How does a binder cover a surface where aromatic rings, charged side chains and exposed loop backbone lie side by side? Burying the rings is favorable, but polar groups that lose their water need new partners. The site here belongs to a CULT domain-containing protein from Filarioidea, and the binder is a nanobody.

Target sequence: MLVGGARSGSWSGSRAKGGDVVSSNILIDIQVYHRYMYLLWLMCYVVLTVPAGSMTLLCRNCGHSIVKGSALTNEKSAKAIRSYNMSILGRNQLVQVFENAVPEKFDVITASTAELELTGKSHIADTWWPNYEWTVCICPRCGFHLGWSFQSGNIQAKVHKSFVGLVLDYLISEGYVNVMTWVPQFGDG

Starting nanobody: QVQLQESGGGLVQAGGSLRLSCAASGNLSRYRAVGWYRQAPGKEREFVASISALRKTNYADSVKGRFTISRDNAKNTVYLQMNSLKPEDTAVYYCAVTDPGAMGGEGELAYWGQGTQVTVSS

Here is the predicted structure of the unmutated complex.
């Protein structure tokens, strides 16, 4: 998480019998059954969670996960030279177009948080969102420029607001990738 | 820190062609835009062409259809192929690596080469 302010249960079998009568074949069969059920559960879990759970935009350069659809926002800016709406991860999102000094145009979407690395200093000059300082953000895996972090520095308000702007052309949906190939993903231990 | 060196300039007759090269001595950074700019005597420096890390190109109207920018990331080099040259293309040509996050403003662009003279005679 690079954006501040804007800031989180296995089963095993057991013996089912009392008394002194023990059959090693019965115990072996019960343990084999529980191993199969655990392995089947893992395979089901992996298959179900990978294809069903992906609502994420990825870095187009390396495939690193950058932002979940639930974090997408619609932060309007009067500095946009034009804008349009687009369905992104099933959400109606405002896409705003800006031009830098090169010149180069960027189709930008916004999010409350994203998996980005900030690089360099924050700047206020020529900001695309008035009263927000901007800091360049790169993919934490491959270093590709993906957008900017914006942070309100208003001295009169004690409330800090931050969000990120992401270059739409530099992202690709995880759903598009998953349709092409199955990819296992694990989150915790 | 990136150091840039242009080459390939020279004297050419109108209608001729030249290919400029911009070699970087440091990592040309896959996330930076690279551009060509030119400055004729007594004029302000003007944009010619740019290419992004994803090879998206942009051209000034005055050179569209005649100039082609390309990049070879393995060689850390950007090229400007200039065809159908005109006397008004006479200038010192500079390459620059620009910070793609720079939103605008004076004097904020990144690193510049030394320049290479292109002279187009009639």

All structures and effects on binding are a model's predictions, not measurements. Numbering is sequential along each chain, not by an antibody scheme, and residues are the binder's unless marked as the target's.

What happens to binding if we go with G101Y?

Result: Predicted binding gets weaker. In CDR3, the backbone of G101 hydrogen-bonds to target W148. With tyrosine, the binder cannot be placed reliably, perhaps because the ring has no room.

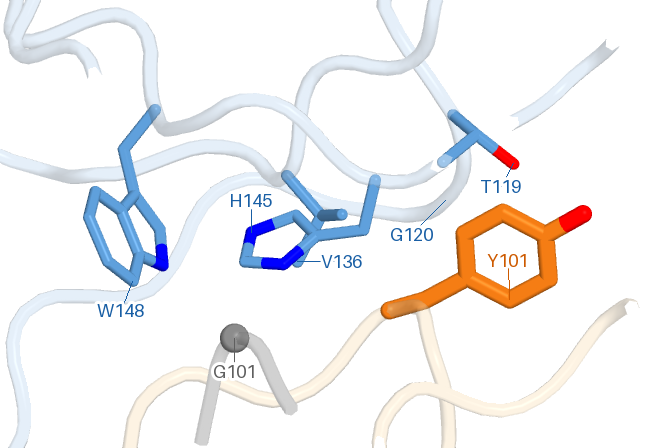
G101Y laid onto the earlier pose, with the old residue gray, the new one orange and target V136, H145 and W148 blue. Only one of the repeated predictions is pictured each time, with dashes for its possible hydrogen bonds; a bond that most other predictions lack is treated as absent in the text.

What happens to binding of the target when the binder carries G104N?

Result: Binding is expected to deteriorate. G104, also in CDR3, only grazes target A101 and D126. The asparagine variant has no dependable pose, so contacts cannot explain the loss.

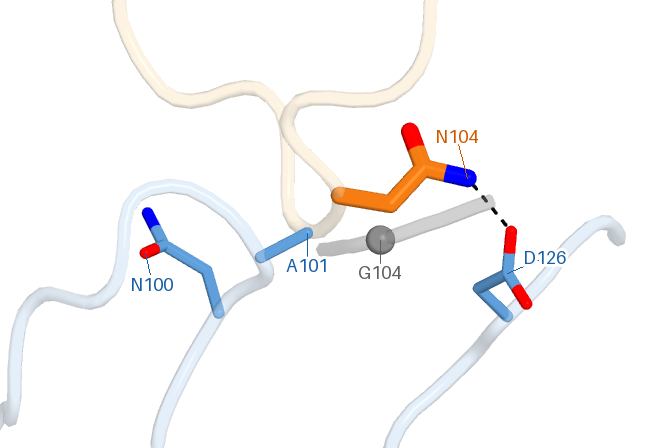
G104N beside target N100, A101 and D126.

Would R30S be preferred over the working design for engaging the target?

Result: No; neither is predicted to bind better. R30 in CDR1 hydrogen-bonds to the backbone of target C142, whereas serine merely brushes target F144. That bond appears dispensable.

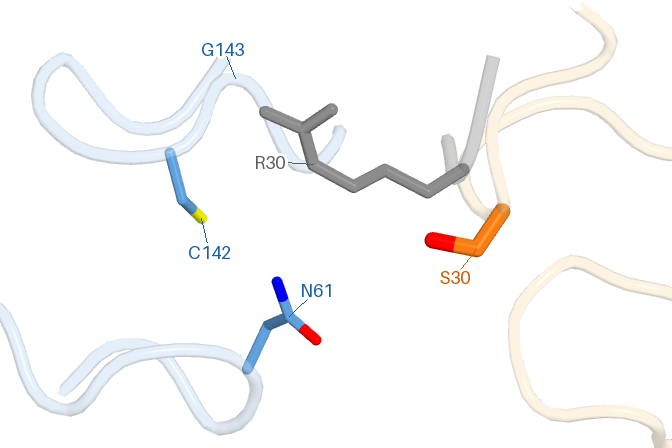
R30S with target N61, C142 and G143.

What happens to binding if we go with M103K?

Result: Modelled binding weakens. M103 in CDR3 nestles among target D126, T127, W128, W134, W148 and F150, while lysine yields no trustworthy pose. This largely aromatic pocket probably suits a neutral thioether better than a charge that must shed water.

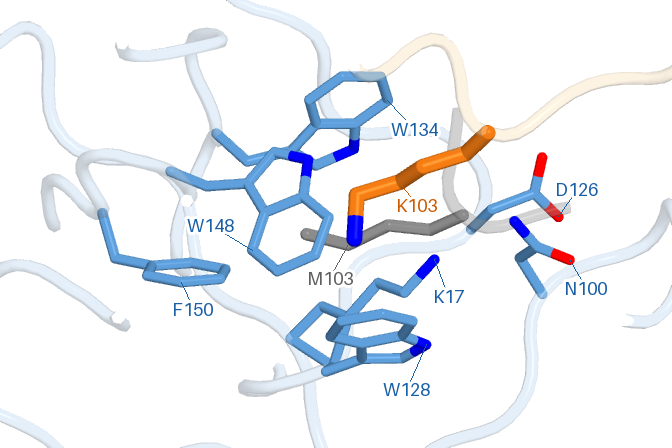
M103K among target W128, W134, W148 and F150.

What happens to binding when the binder carries G104A?

Result: Predicted binding stays level. Where glycine made only glancing contact, alanine rests against target A125, and binder L109 gains packing with target H123 and W134. The methyl fits without evident benefit, so the starting sequence remains the working design.

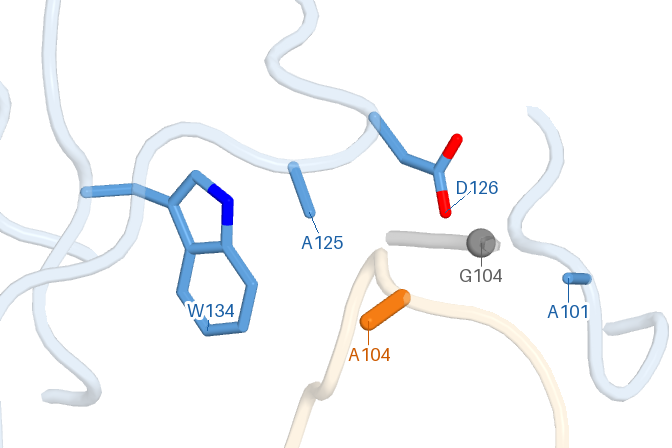
G104A near target A101, A125, D126 and W134.

Would S52Y be preferred over the working design?

Result: No; computed binding is about equal. S52 in CDR2 scarcely reaches target E104 and Y170. Tyrosine hydrogen-bonds to target H145 and Y170 and packs against the latter, and the pose shifts, with K56 gaining a salt bridge to target E104. However, Y31 leaves target G143 and F144, and Y37 loses its bond to the backbone of target V102. Gains and losses plausibly cancel.

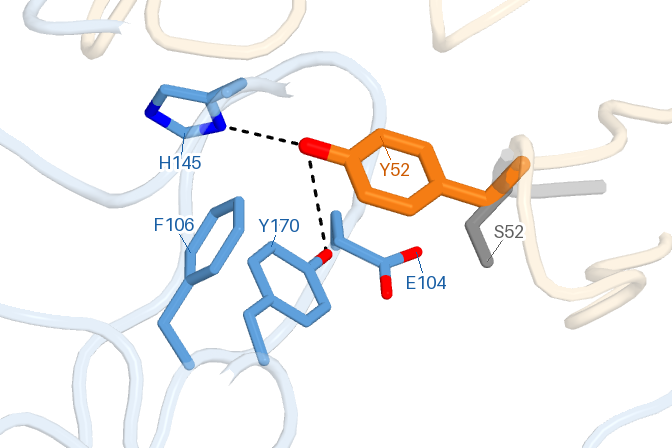
S52Y with target E104, F106, H145 and Y170.

What happens to binding if we go with D99S?

Result: Very little, by prediction. Either residue at this CDR3 position just skims target V136, although Y31 loses its packing with target F144. The negative charge seems unnecessary.

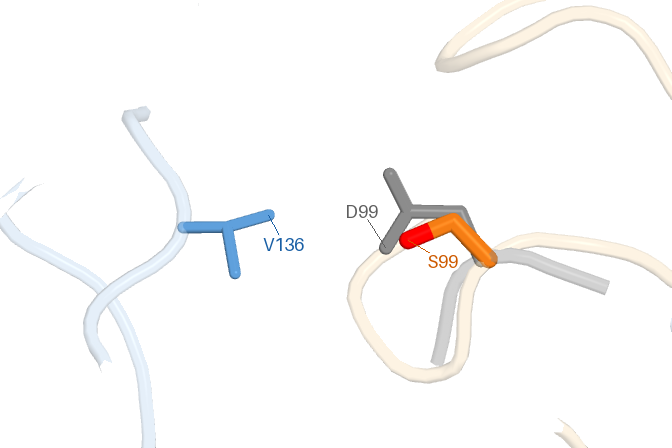
D99S beside target V136.

What happens to binding when the binder carries L54R?

Result: Binding is expected to improve. L54 in CDR2 lies against target F144 and Y170. Arginine keeps both contacts and adds target F186, while A53 loses its packing with target F144. A long chain ending in a flat, charged group may suit these rings. L54R enters the working design.

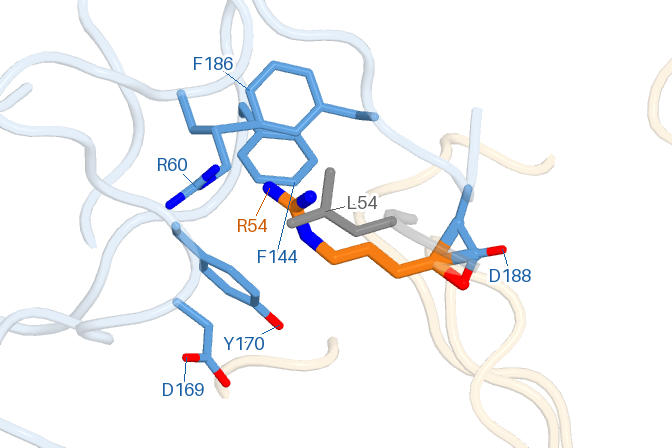
L54R among target F144, D169, Y170 and F186.

Would Y31F be preferred over the working design?

Result: No; the two are predicted to bind similarly. Either ring in CDR1 covers target G143 and F144, suggesting that the hydroxyl adds little here. T98 loses its packing with target V102, and tyrosine stays.

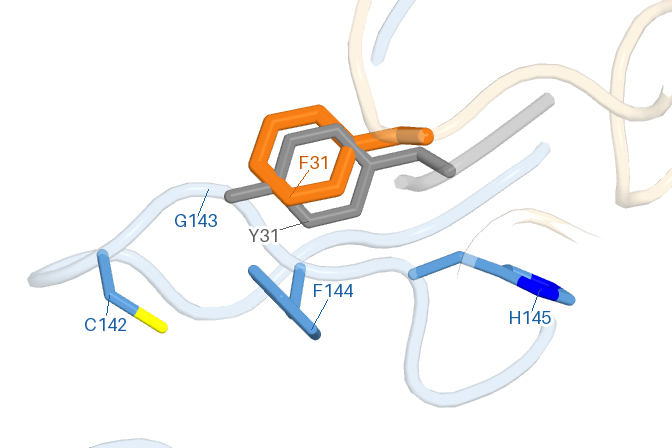
Y31F with target C142, G143, F144 and H145.

What happens to binding if we go with D99I?

Result: Predicted binding gets much weaker. Aspartate hardly contacts target V136, and isoleucine leaves no credible pose. Since serine was tolerated, lost charge is an unlikely cause; a branched, greasy side chain may instead distort CDR3.

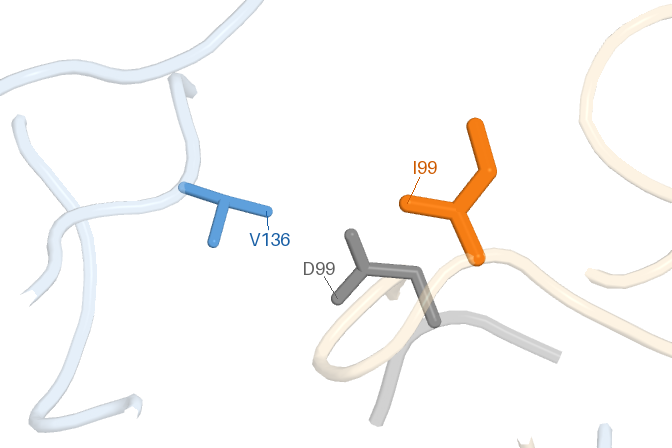
D99I beside target V136.

What happens to binding when the binder carries S52N?

Result: Modelled binding improves greatly. Asparagine turns serine's faint contact with target E104 into a hydrogen bond, probably because its amide reaches farther. The pose shifts: R30 bonds to the backbone of target C142 and R54 to that of target H145, while T98 loses its packing with target V102. S52N joins L54R in the working design.

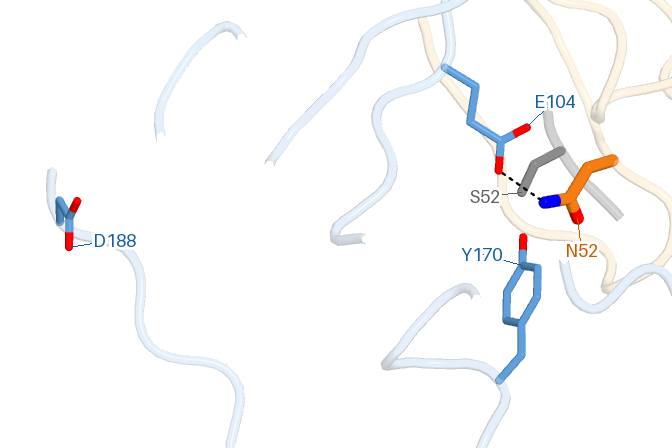
S52N with target E104, Y170 and D188.

Would G101L be preferred over the working design?

Result: No, the working design is predicted to bind far better. Glycine offers its backbone to target W148, whereas leucine, like tyrosine, gives no reliable placement. The loop may need glycine's smallness or its unusual backbone angles.

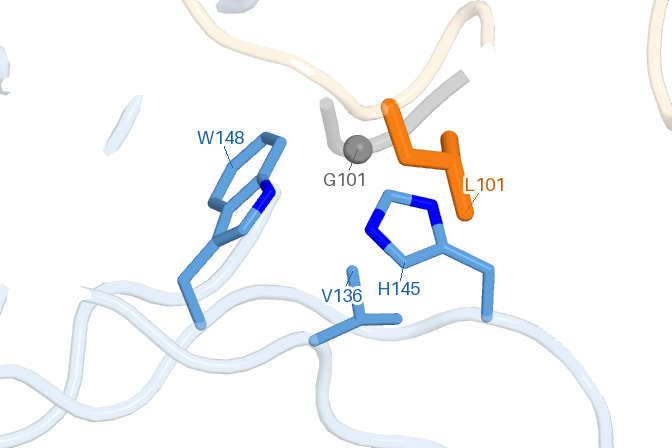
G101L near target V136, H145 and W148.

What happens to binding if we go with A53P?

Result: Computed binding improves. Alanine and proline both only graze target F144, the pose shifts, and R30 loses its bond to target C142. These contacts do not explain the gain, though proline may stiffen CDR2 in a useful shape. The working design becomes S52N/A53P/L54R.

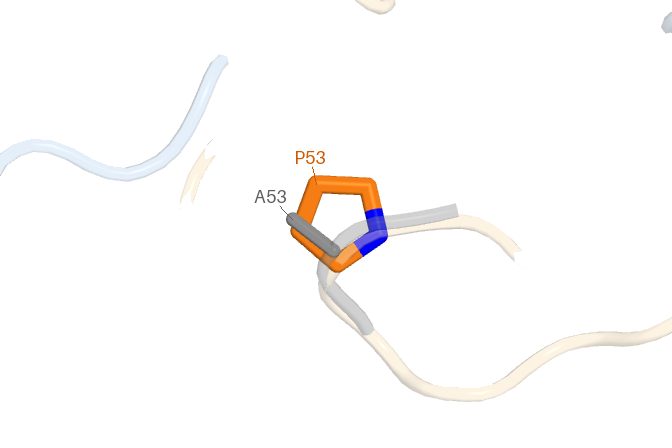
A53P, with no target residue near enough to draw.

What happens to binding when the binder carries G104Y?

Result: Binding is expected to deteriorate. Tyrosine presses against target A101 and D126, which glycine only brushed, but Y31 loses a hydrogen bond to the backbone of target C142 and its packing with target G143 and F144. With alanine tolerated and asparagine not, bulk here may unseat the binder.

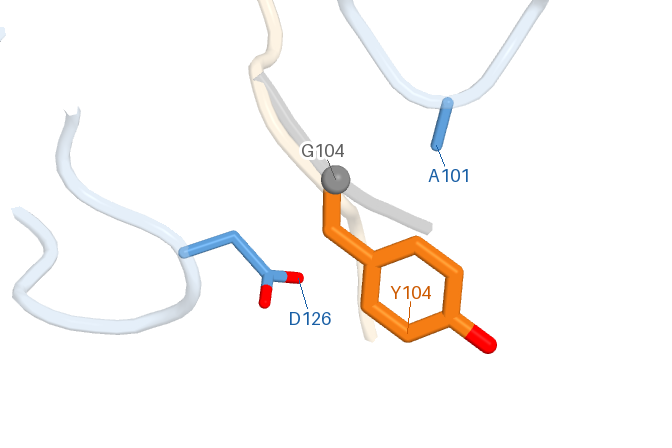
G104Y beside target A101 and D126.

Would R54I be preferred over the working design?

Result: No, predicted binding is far better with arginine. Isoleucine still meets target F144 and Y170, adds target D169, and P53 gains packing with target F144. Yet arginine's bond to the backbone of target H145 disappears, as does a backbone bond between M103 and target A101. Nonpolar contact apparently cannot replace arginine's reach and polar tip.

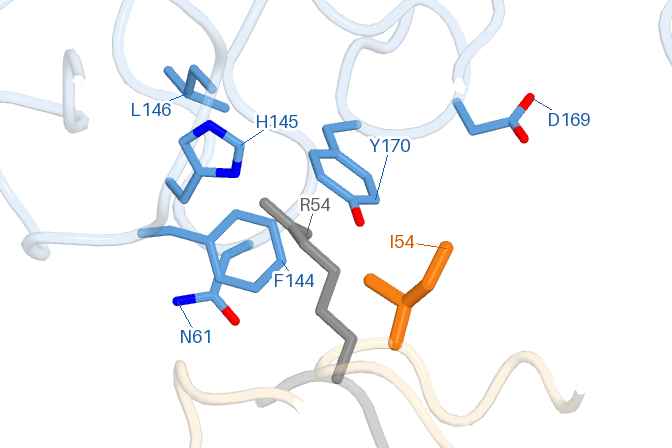
R54I among target F144, H145, D169 and Y170.

What happens to binding if we go with K56R?

Result: Modelled binding gets much weaker. K56 in CDR2 is just within reach of target E104, while arginine forms a salt bridge with target D169. M103 again loses its backbone bond to target A101, which may contribute, but the contacts do not fully explain so large a drop.

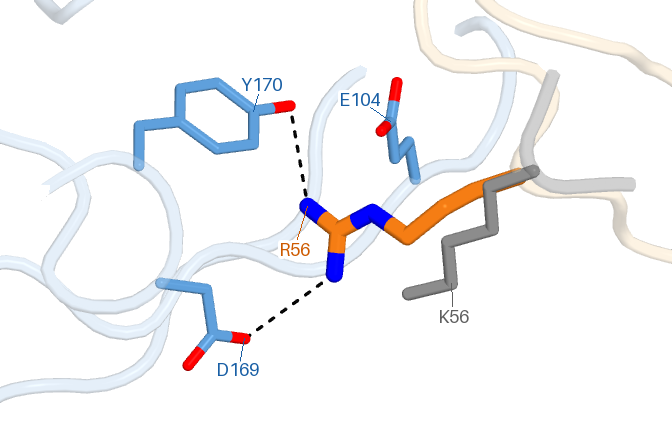
K56R with target E104, D169 and Y170.

The best design across the trials carries the replacements S52N/A53P/L54R. Its interface is modelled with confidence, and it is predicted to bind far better than the start.

Final nanobody: QVQLQESGGGLVQAGGSLRLSCAASGNLSRYRAVGWYRQAPGKEREFVASINPRRKTNYADSVKGRFTISRDNAKNTVYLQMNSLKPEDTAVYYCAVTDPGAMGGEGELAYWGQGTQVTVSS

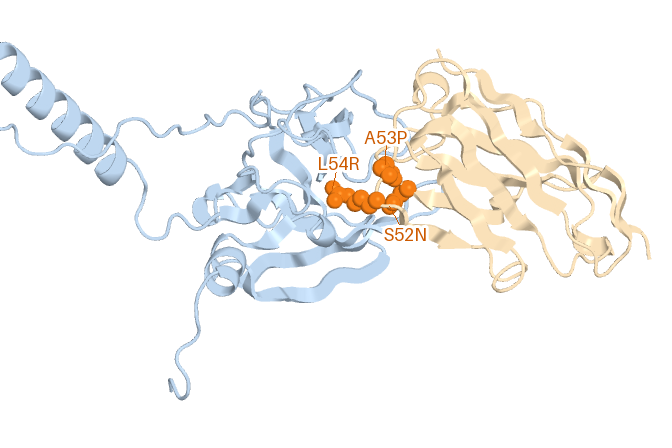
The final complex, with the target pale blue, the binder pale orange and the side chains of S52N/A53P/L54R as orange spheres.

The predictions favor a binder anchored by CDR3, with neutral M103 in the target's aromatic pocket and the backbones of G101, A102 and M103 bonded to target W148, N100 and A101, respectively. In CDR2 they favor an amide at 52 for target E104, proline at 53, and arginine at 54 to lie against target F144 and Y170 while bonding to the backbone of target H145. At 31, either tyrosine or phenylalanine covers target G143 and F144. Y37, F47 and N58 hold target V102 and P103, though no trial tests them.

The predictions argue against bulk at 101, lysine at 103, isoleucine at 99 or 54, arginine at 56, and side chains larger than alanine at 104. A new contact, even a salt bridge, has to be weighed against what the rest of the interface gives up.